A protein surface that mixes oily side chains, exposed backbone and positive charge poses an awkward problem. A binder has to cover the oily parts, yet every polar group it shields from water needs a new partner. Our target, an AbrB/MazE/SpoVT family DNA-binding domain-containing protein from the TACK group, offers such a site: a largely hydrophobic strand bordered by lysine and arginine.

The target sequence is: MSTDYKYAIPVRTTDKRIKIPKEIKEQLKELRLYSRVKKMKSDVVDCPVKGKEVPFFECFLCKNFIRRVRGVVYCRGEEL

The starting binder is a nanobody: EVQLVESGGGLVQAGGSLRLSCVASGIIDSDGGMAWYRQPPGNERDWVATIIEGNPFYADSVKGRFTVSRDNAKNTLYLQMNSLEPEDTATYYCWDNENRIWGQGTLVTVSS

Residues are numbered sequentially along each chain, without an antibody numbering scheme. All structures and outcomes here are computed rather than measured, so real binding may differ. Each variant is made from, and compared with, the best design so far, which we call the working design.

If the binder carried G to L at position 32, would its predicted binding get stronger?

Result: No, it would be much weaker. The binder's G32, in CDR1, only grazes target R70, and with leucine no reliable bound arrangement emerges. The loop may need glycine's flexibility or small size.

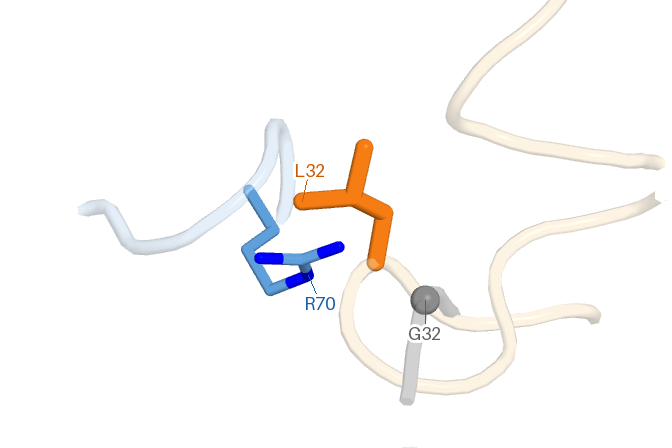
G to L at position 32, overlaid on the earlier pose, with the old residue in gray, the new one in orange and target R70 in blue. Here and below, any dashes link polar atoms that lie close in one sampled model; the description keeps to bonds found in a majority of the models.

Would a variant with G to A at position 33 and N to R at position 55 bind more weakly or more strongly?

Result: More strongly, the prediction says. Binder A33 gains a light touch on target V72, while position 55 has no steady contact before or after. Elsewhere, binder R100 moves away from the like charge of target R68, though binder Y37 and I52 lose their packing on target R12 and V72, respectively. Less repulsion may help, but neither mutation can be credited alone. Both enter the working design.

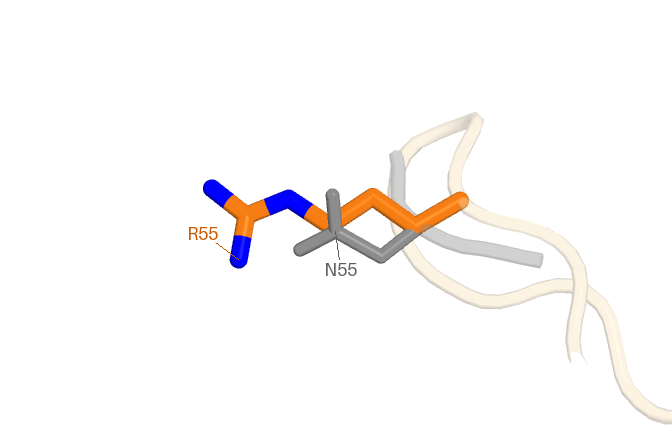
N to R at position 55, with no target residue near enough to draw.

Does I to E at position 52 hurt binding?

Result: Yes, predicted binding suffers badly. The binder's I52, in CDR2, sits at the edge of target V72 and Y74, and glutamate leaves the complex without a convincing fit. A charge is probably costly beside these hydrophobic residues.

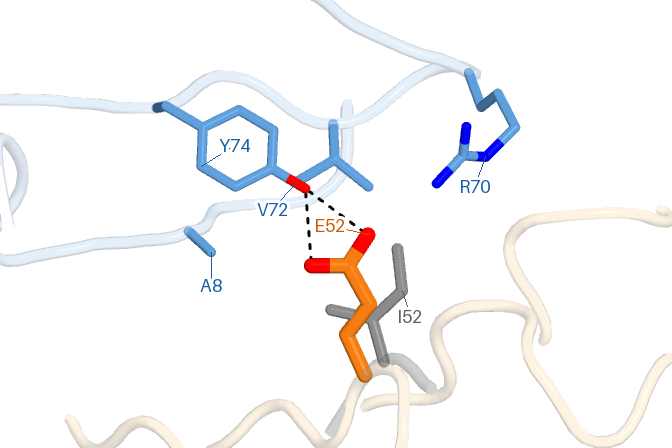
I to E at position 52, with target A8, R70, V72 and Y74.

Would F to L at position 57 loosen the binder's grip?

Result: Yes, the modelled grip is far weaker. Binder F57, also in CDR2, rests against target Y5 and A8, whereas the leucine variant cannot be placed with confidence. Leucine is still oily, so the ring's size and flat face probably matter.

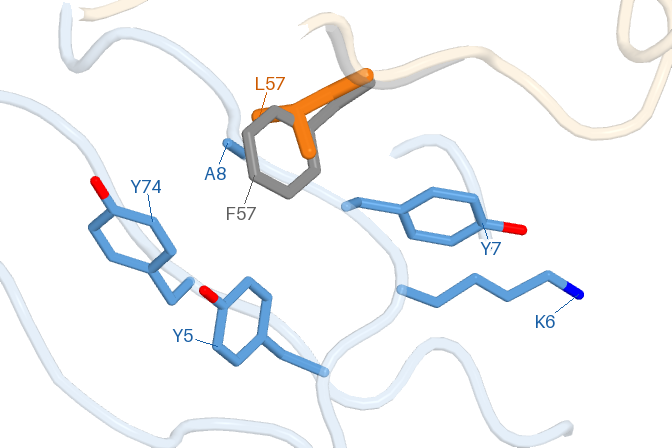
F to L at position 57, overlaid on the earlier pose, with target Y5, Y7 and A8.

How do W to N at position 95 and R to D at position 100 affect the favourability of binding?

Result: Computed favourability drops sharply. In CDR3, binder W95 lies against target P10 and R12, and binder R100 hydrogen bonds to target T13 and the backbone of V11. With both replaced by short polar side chains, no clear binding mode remains. Either could be responsible.

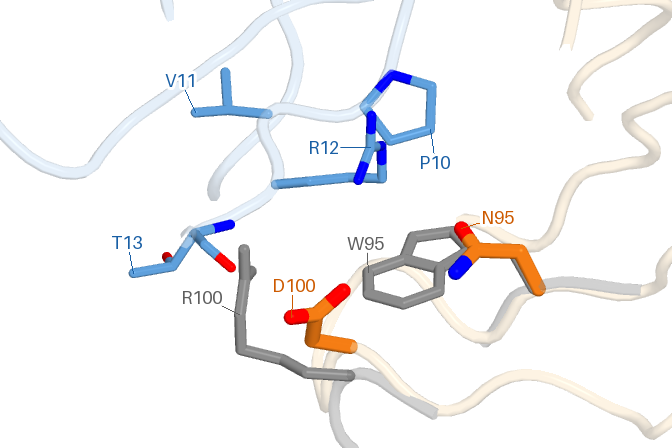
W to N at position 95 and R to D at position 100, overlaid on the earlier pose, with target P10 through T13.

Do Y to W at position 58 and W to D at position 95 weaken or strengthen the association?

Result: They are predicted to weaken it greatly, leaving the binder's placement uncertain. Binder Y58 only brushes target K6 and Y7, so removing the tryptophan from target P10 and R12 is the likelier cause, though the pair cannot prove it.

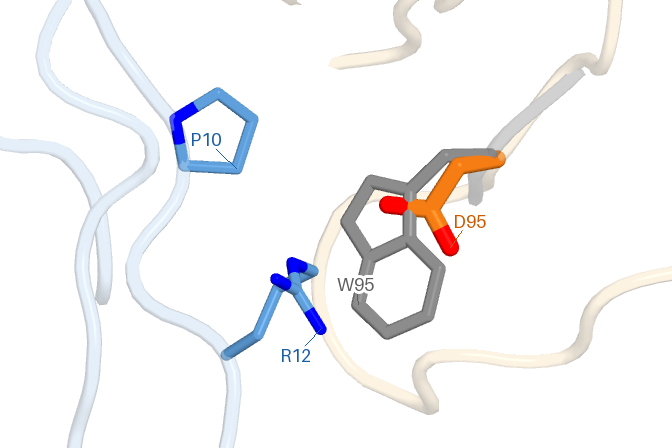
W to D at position 95, overlaid on the earlier pose, with target P10 and R12.

If the binder carried I to Y at position 52, would binding get stronger?

Result: No, it is expected to weaken. Tyrosine packs against target V72 and Y74, which isoleucine hardly reaches, but binder E53 loses its salt bridge to target R70. The larger ring may gain its contact by displacing the neighbouring residue.

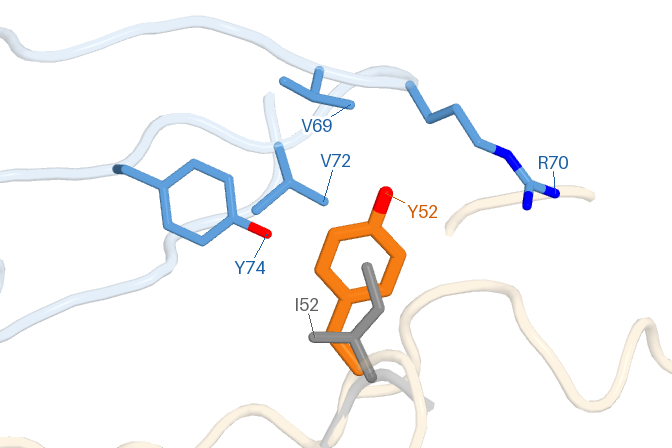
I to Y at position 52, with target V69, R70, V72 and Y74.

Would a variant with F to Y at position 57 and Y to I at position 58 bind more weakly or more strongly?

Result: More weakly, by prediction. Binder Y57 keeps the packing on target Y5 and A8 and adds a hydrogen bond to Y5. Binder I58 still skims target Y7 but no longer K6. The new bond may not repay the cost of taking a hydroxyl out of water, or the loss may come from position 58.

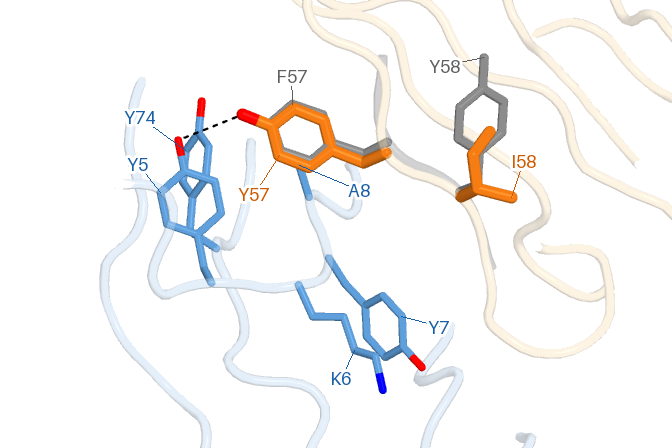
F to Y at position 57 and Y to I at position 58, with target Y5 through A8.

Do T to A at position 50 and N to R at position 97 hurt binding?

Result: Yes, modelled binding is much poorer, with no dependable docking. Binder T50 and N97 hydrogen bond to the target backbone at A8 and G71, respectively. Alanine lacks the necessary hydroxyl, and arginine brings bulk and positive charge near target R70, so both are plausible culprits.

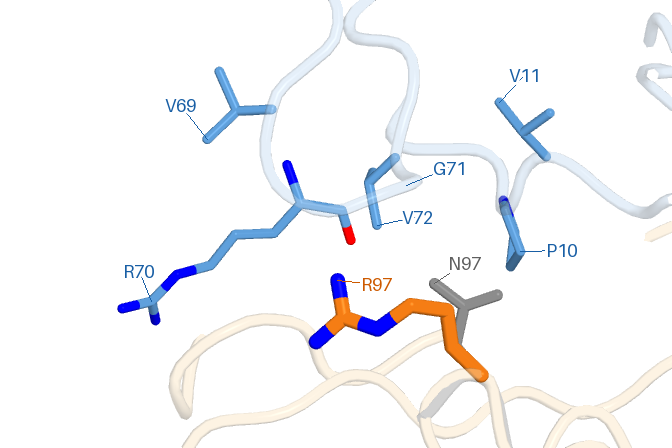
N to R at position 97, overlaid on the earlier pose, with target P10, R70 and G71.

Would A to P at position 35 and F to L at position 57 hurt the binder's grip?

Result: Yes, the predicted grip weakens severely and the fit becomes unclear. Binder A35 sits against target P10, and proline could distort the binder's backbone there. However, the leucine is already damaging alone, so proline's share is unknown.

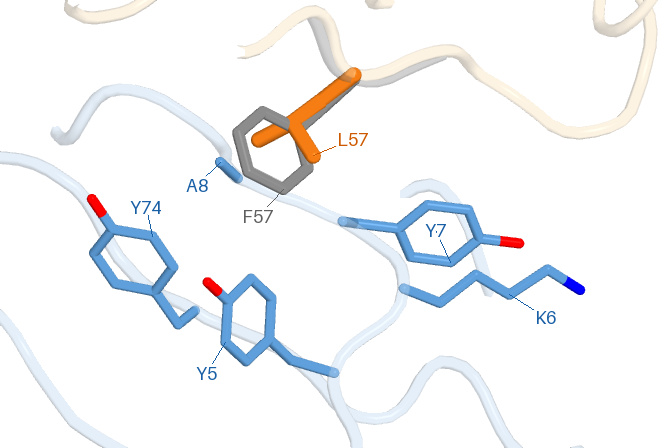
F to L at position 57, overlaid on the earlier pose, with target Y5, Y7 and A8.

How is the favourability of binding affected by T to K at position 50 and W to G at position 95?

Result: It falls steeply in the prediction, and no well-defined complex forms. Lysine replaces the short side chain that bonds to the backbone of target A8, while glycine leaves nothing to cover target P10 and R12. The two effects cannot be separated.

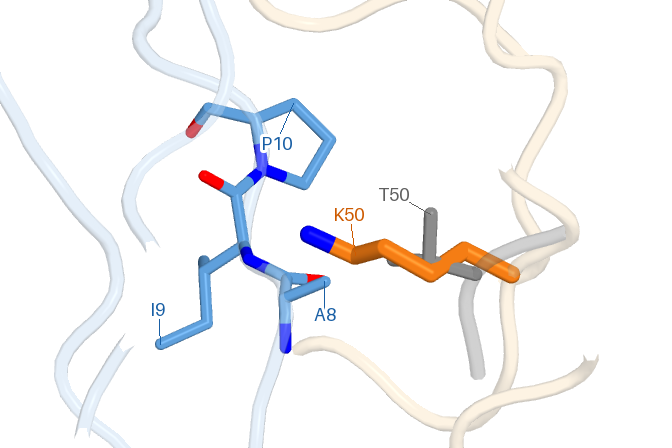
T to K at position 50, overlaid on the earlier pose, with target A8, I9 and P10.

Does R to Q at position 100 weaken or strengthen the association?

Result: It strengthens the predicted association. Binder R100 already hydrogen bonds to target V11 and T13, but glutamine engages the backbone of both and also lies against target R12. Binder I52 regains its packing on target V72 too. A neutral amide probably settles beside the target's arginine more easily than another positive charge does. Q100 joins the working design.

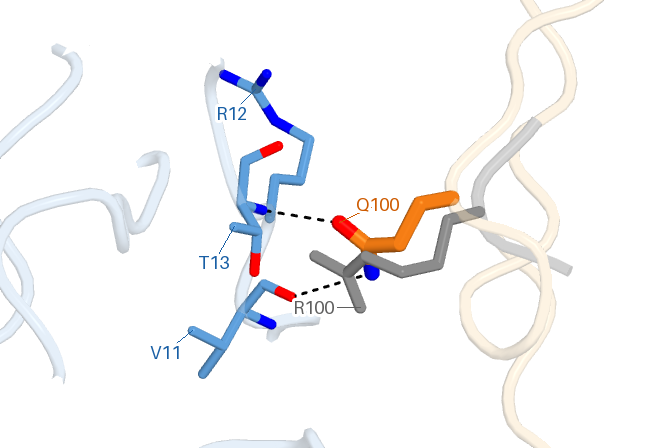
R to Q at position 100, with target V11, R12 and T13.

If the binder carried I to M at position 52, would binding get stronger?

Result: No, it is computed to be far weaker. Methionine keeps the contact with target V72 and adds one with R70, so the contacts do not explain the loss. Taken with glutamate and tyrosine, it suggests a preference for a compact, branched hydrophobic side chain.

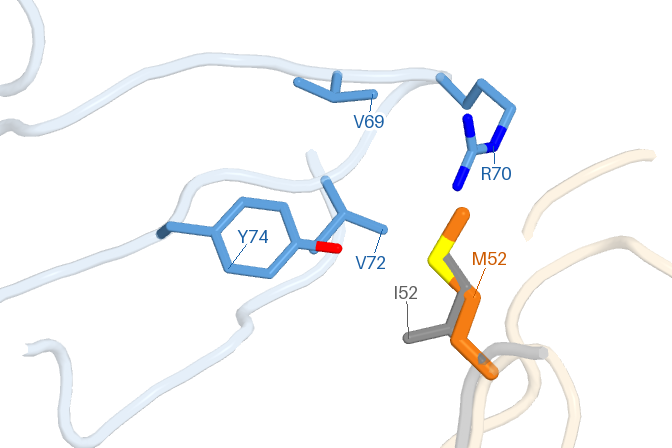
I to M at position 52, with target V69, R70, V72 and Y74.

Would a variant with W to F at position 95 bind more weakly or more strongly?

Result: Much more weakly, the model suggests. Phenylalanine meets target P10 and R12 just as tryptophan does. The partners are unchanged, but the smaller ring may cover them less completely.

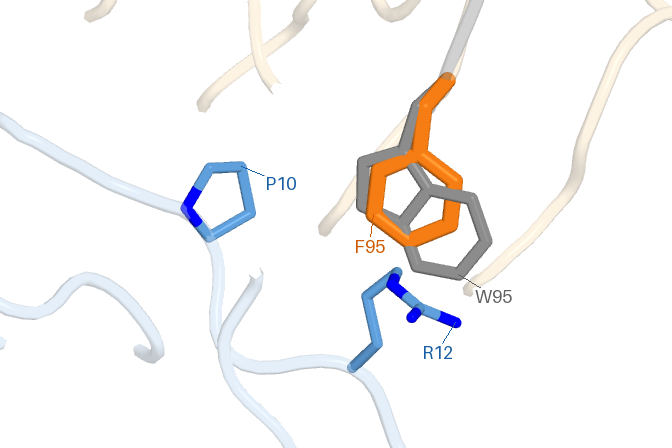
W to F at position 95, with target P10 and R12.

Does Q to D at position 100 hurt binding?

Result: Yes, the expected loss is large, and the binder finds no trustworthy position. A negative charge beside target R12 looks attractive, but aspartate is shorter than glutamine or arginine and cannot donate hydrogen bonds as they do. It probably fails to hold target V11 and T13.

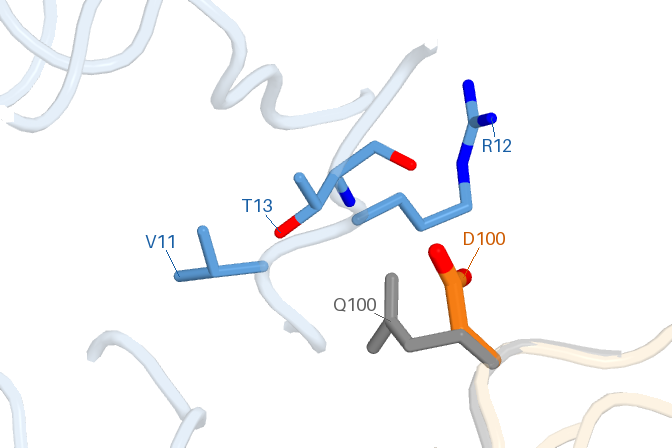
Q to D at position 100, overlaid on the earlier pose, with target V11, R12 and T13.

Would Y to A at position 58 and N to S at position 97 loosen the binder's grip?

Result: Yes, the predicted grip is far looser. Binder N97 packs against target P10 and bonds to the backbone of G71, while serine scarcely reaches either. Binder Q100 also slips off target R12. Position 58 makes only glancing contacts before and after, which points toward the serine without isolating it.

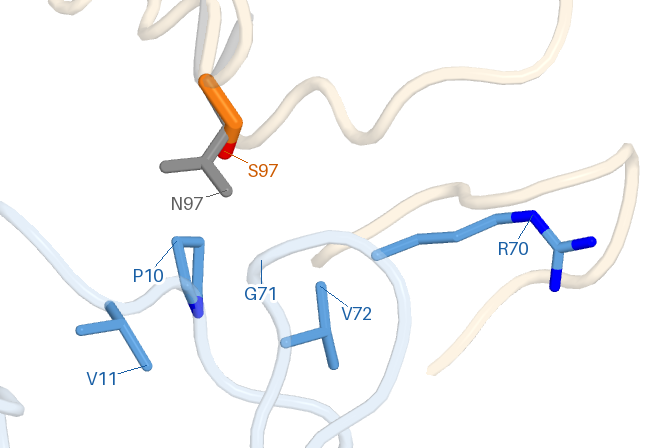
N to S at position 97, with target P10, R70 and G71.

With binder Q100 in place, how does F to L at position 57 affect the favourability of binding?

Result: Computed favourability again plunges. Without the ring against target Y5 and A8, the complex is poorly defined, and the gain in CDR3 does not compensate.

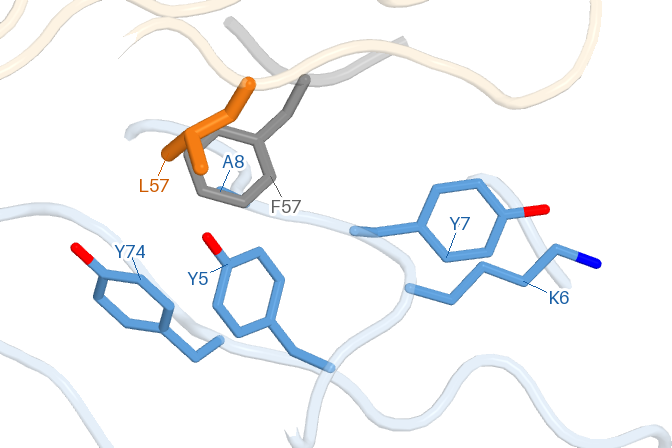
F to L at position 57, with target Y5, Y7 and A8.

Do A to V at position 35 and Y to L at position 58 weaken or strengthen the association?

Result: They greatly weaken the modelled association, leaving no credible bound structure. Valine may crowd target P10 where alanine fits. Binder Y58 has little contact beyond a brush with target Y7, but it could support the binder's own fold, so either mutation may matter.

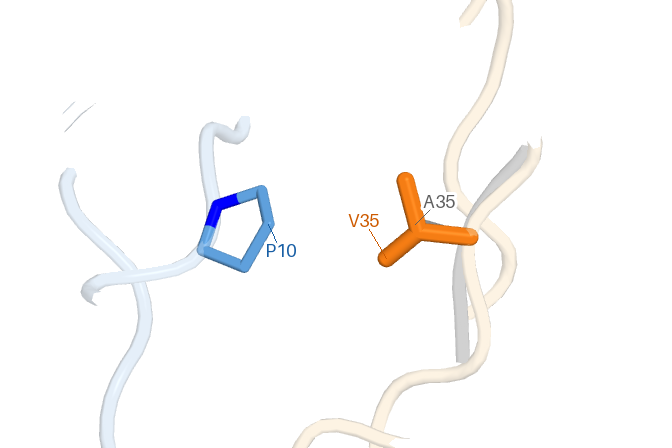
A to V at position 35, with target P10.

The best design overall carries G to A at position 33, N to R at position 55 and R to Q at position 100. It is predicted to bind far better than the start, with moderate confidence in its modelled interface.

Its sequence is: EVQLVESGGGLVQAGGSLRLSCVASGIIDSDGAMAWYRQPPGNERDWVATIIEGRPFYADSVKGRFTVSRDNAKNTLYLQMNSLEPEDTATYYCWDNENQIWGQGTLVTVSS

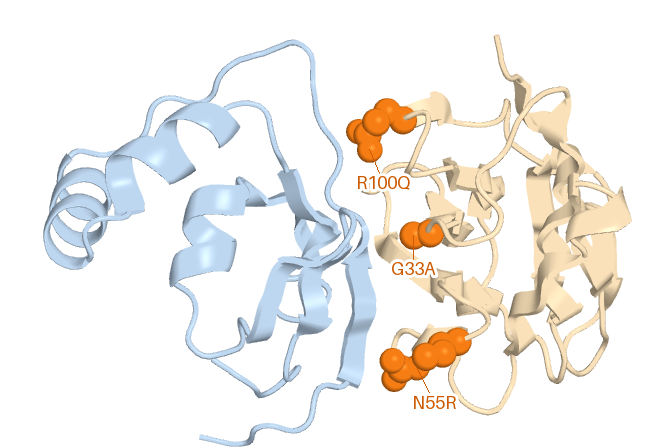
The final complex, with the target in pale blue, the binder in pale orange and the side chains that differ from the start as orange spheres.

The predictions favor a binder that lays broad aromatic rings along the target's strand and the loop after it: phenylalanine at position 57 against target Y5 and A8, and tryptophan at position 95 against target P10 and R12. They also favor isoleucine at position 52 beside target V72, and neutral glutamine at position 100, long enough to reach the backbone of target V11 and T13.

Binder T50 and N97 supply further hydrogen bonds to the target backbone, and the small binder A35 fits against target P10. These look worth keeping, as do binder A33 and R55, although the evidence comes only from paired mutations. Binder Y37, W47 and W102 add packing, and binder E53 and D60 form salt bridges with target R70 and K6, respectively, but no variant tests them.

The predictions argue against shrinking the rings at binder positions 57 and 95, putting leucine in place of binder G32, or adding acids at positions 52 and 100 simply because target arginines are near. At position 52, even side chains that touch more of the target fare worse, so shape appears to count for more than added contact.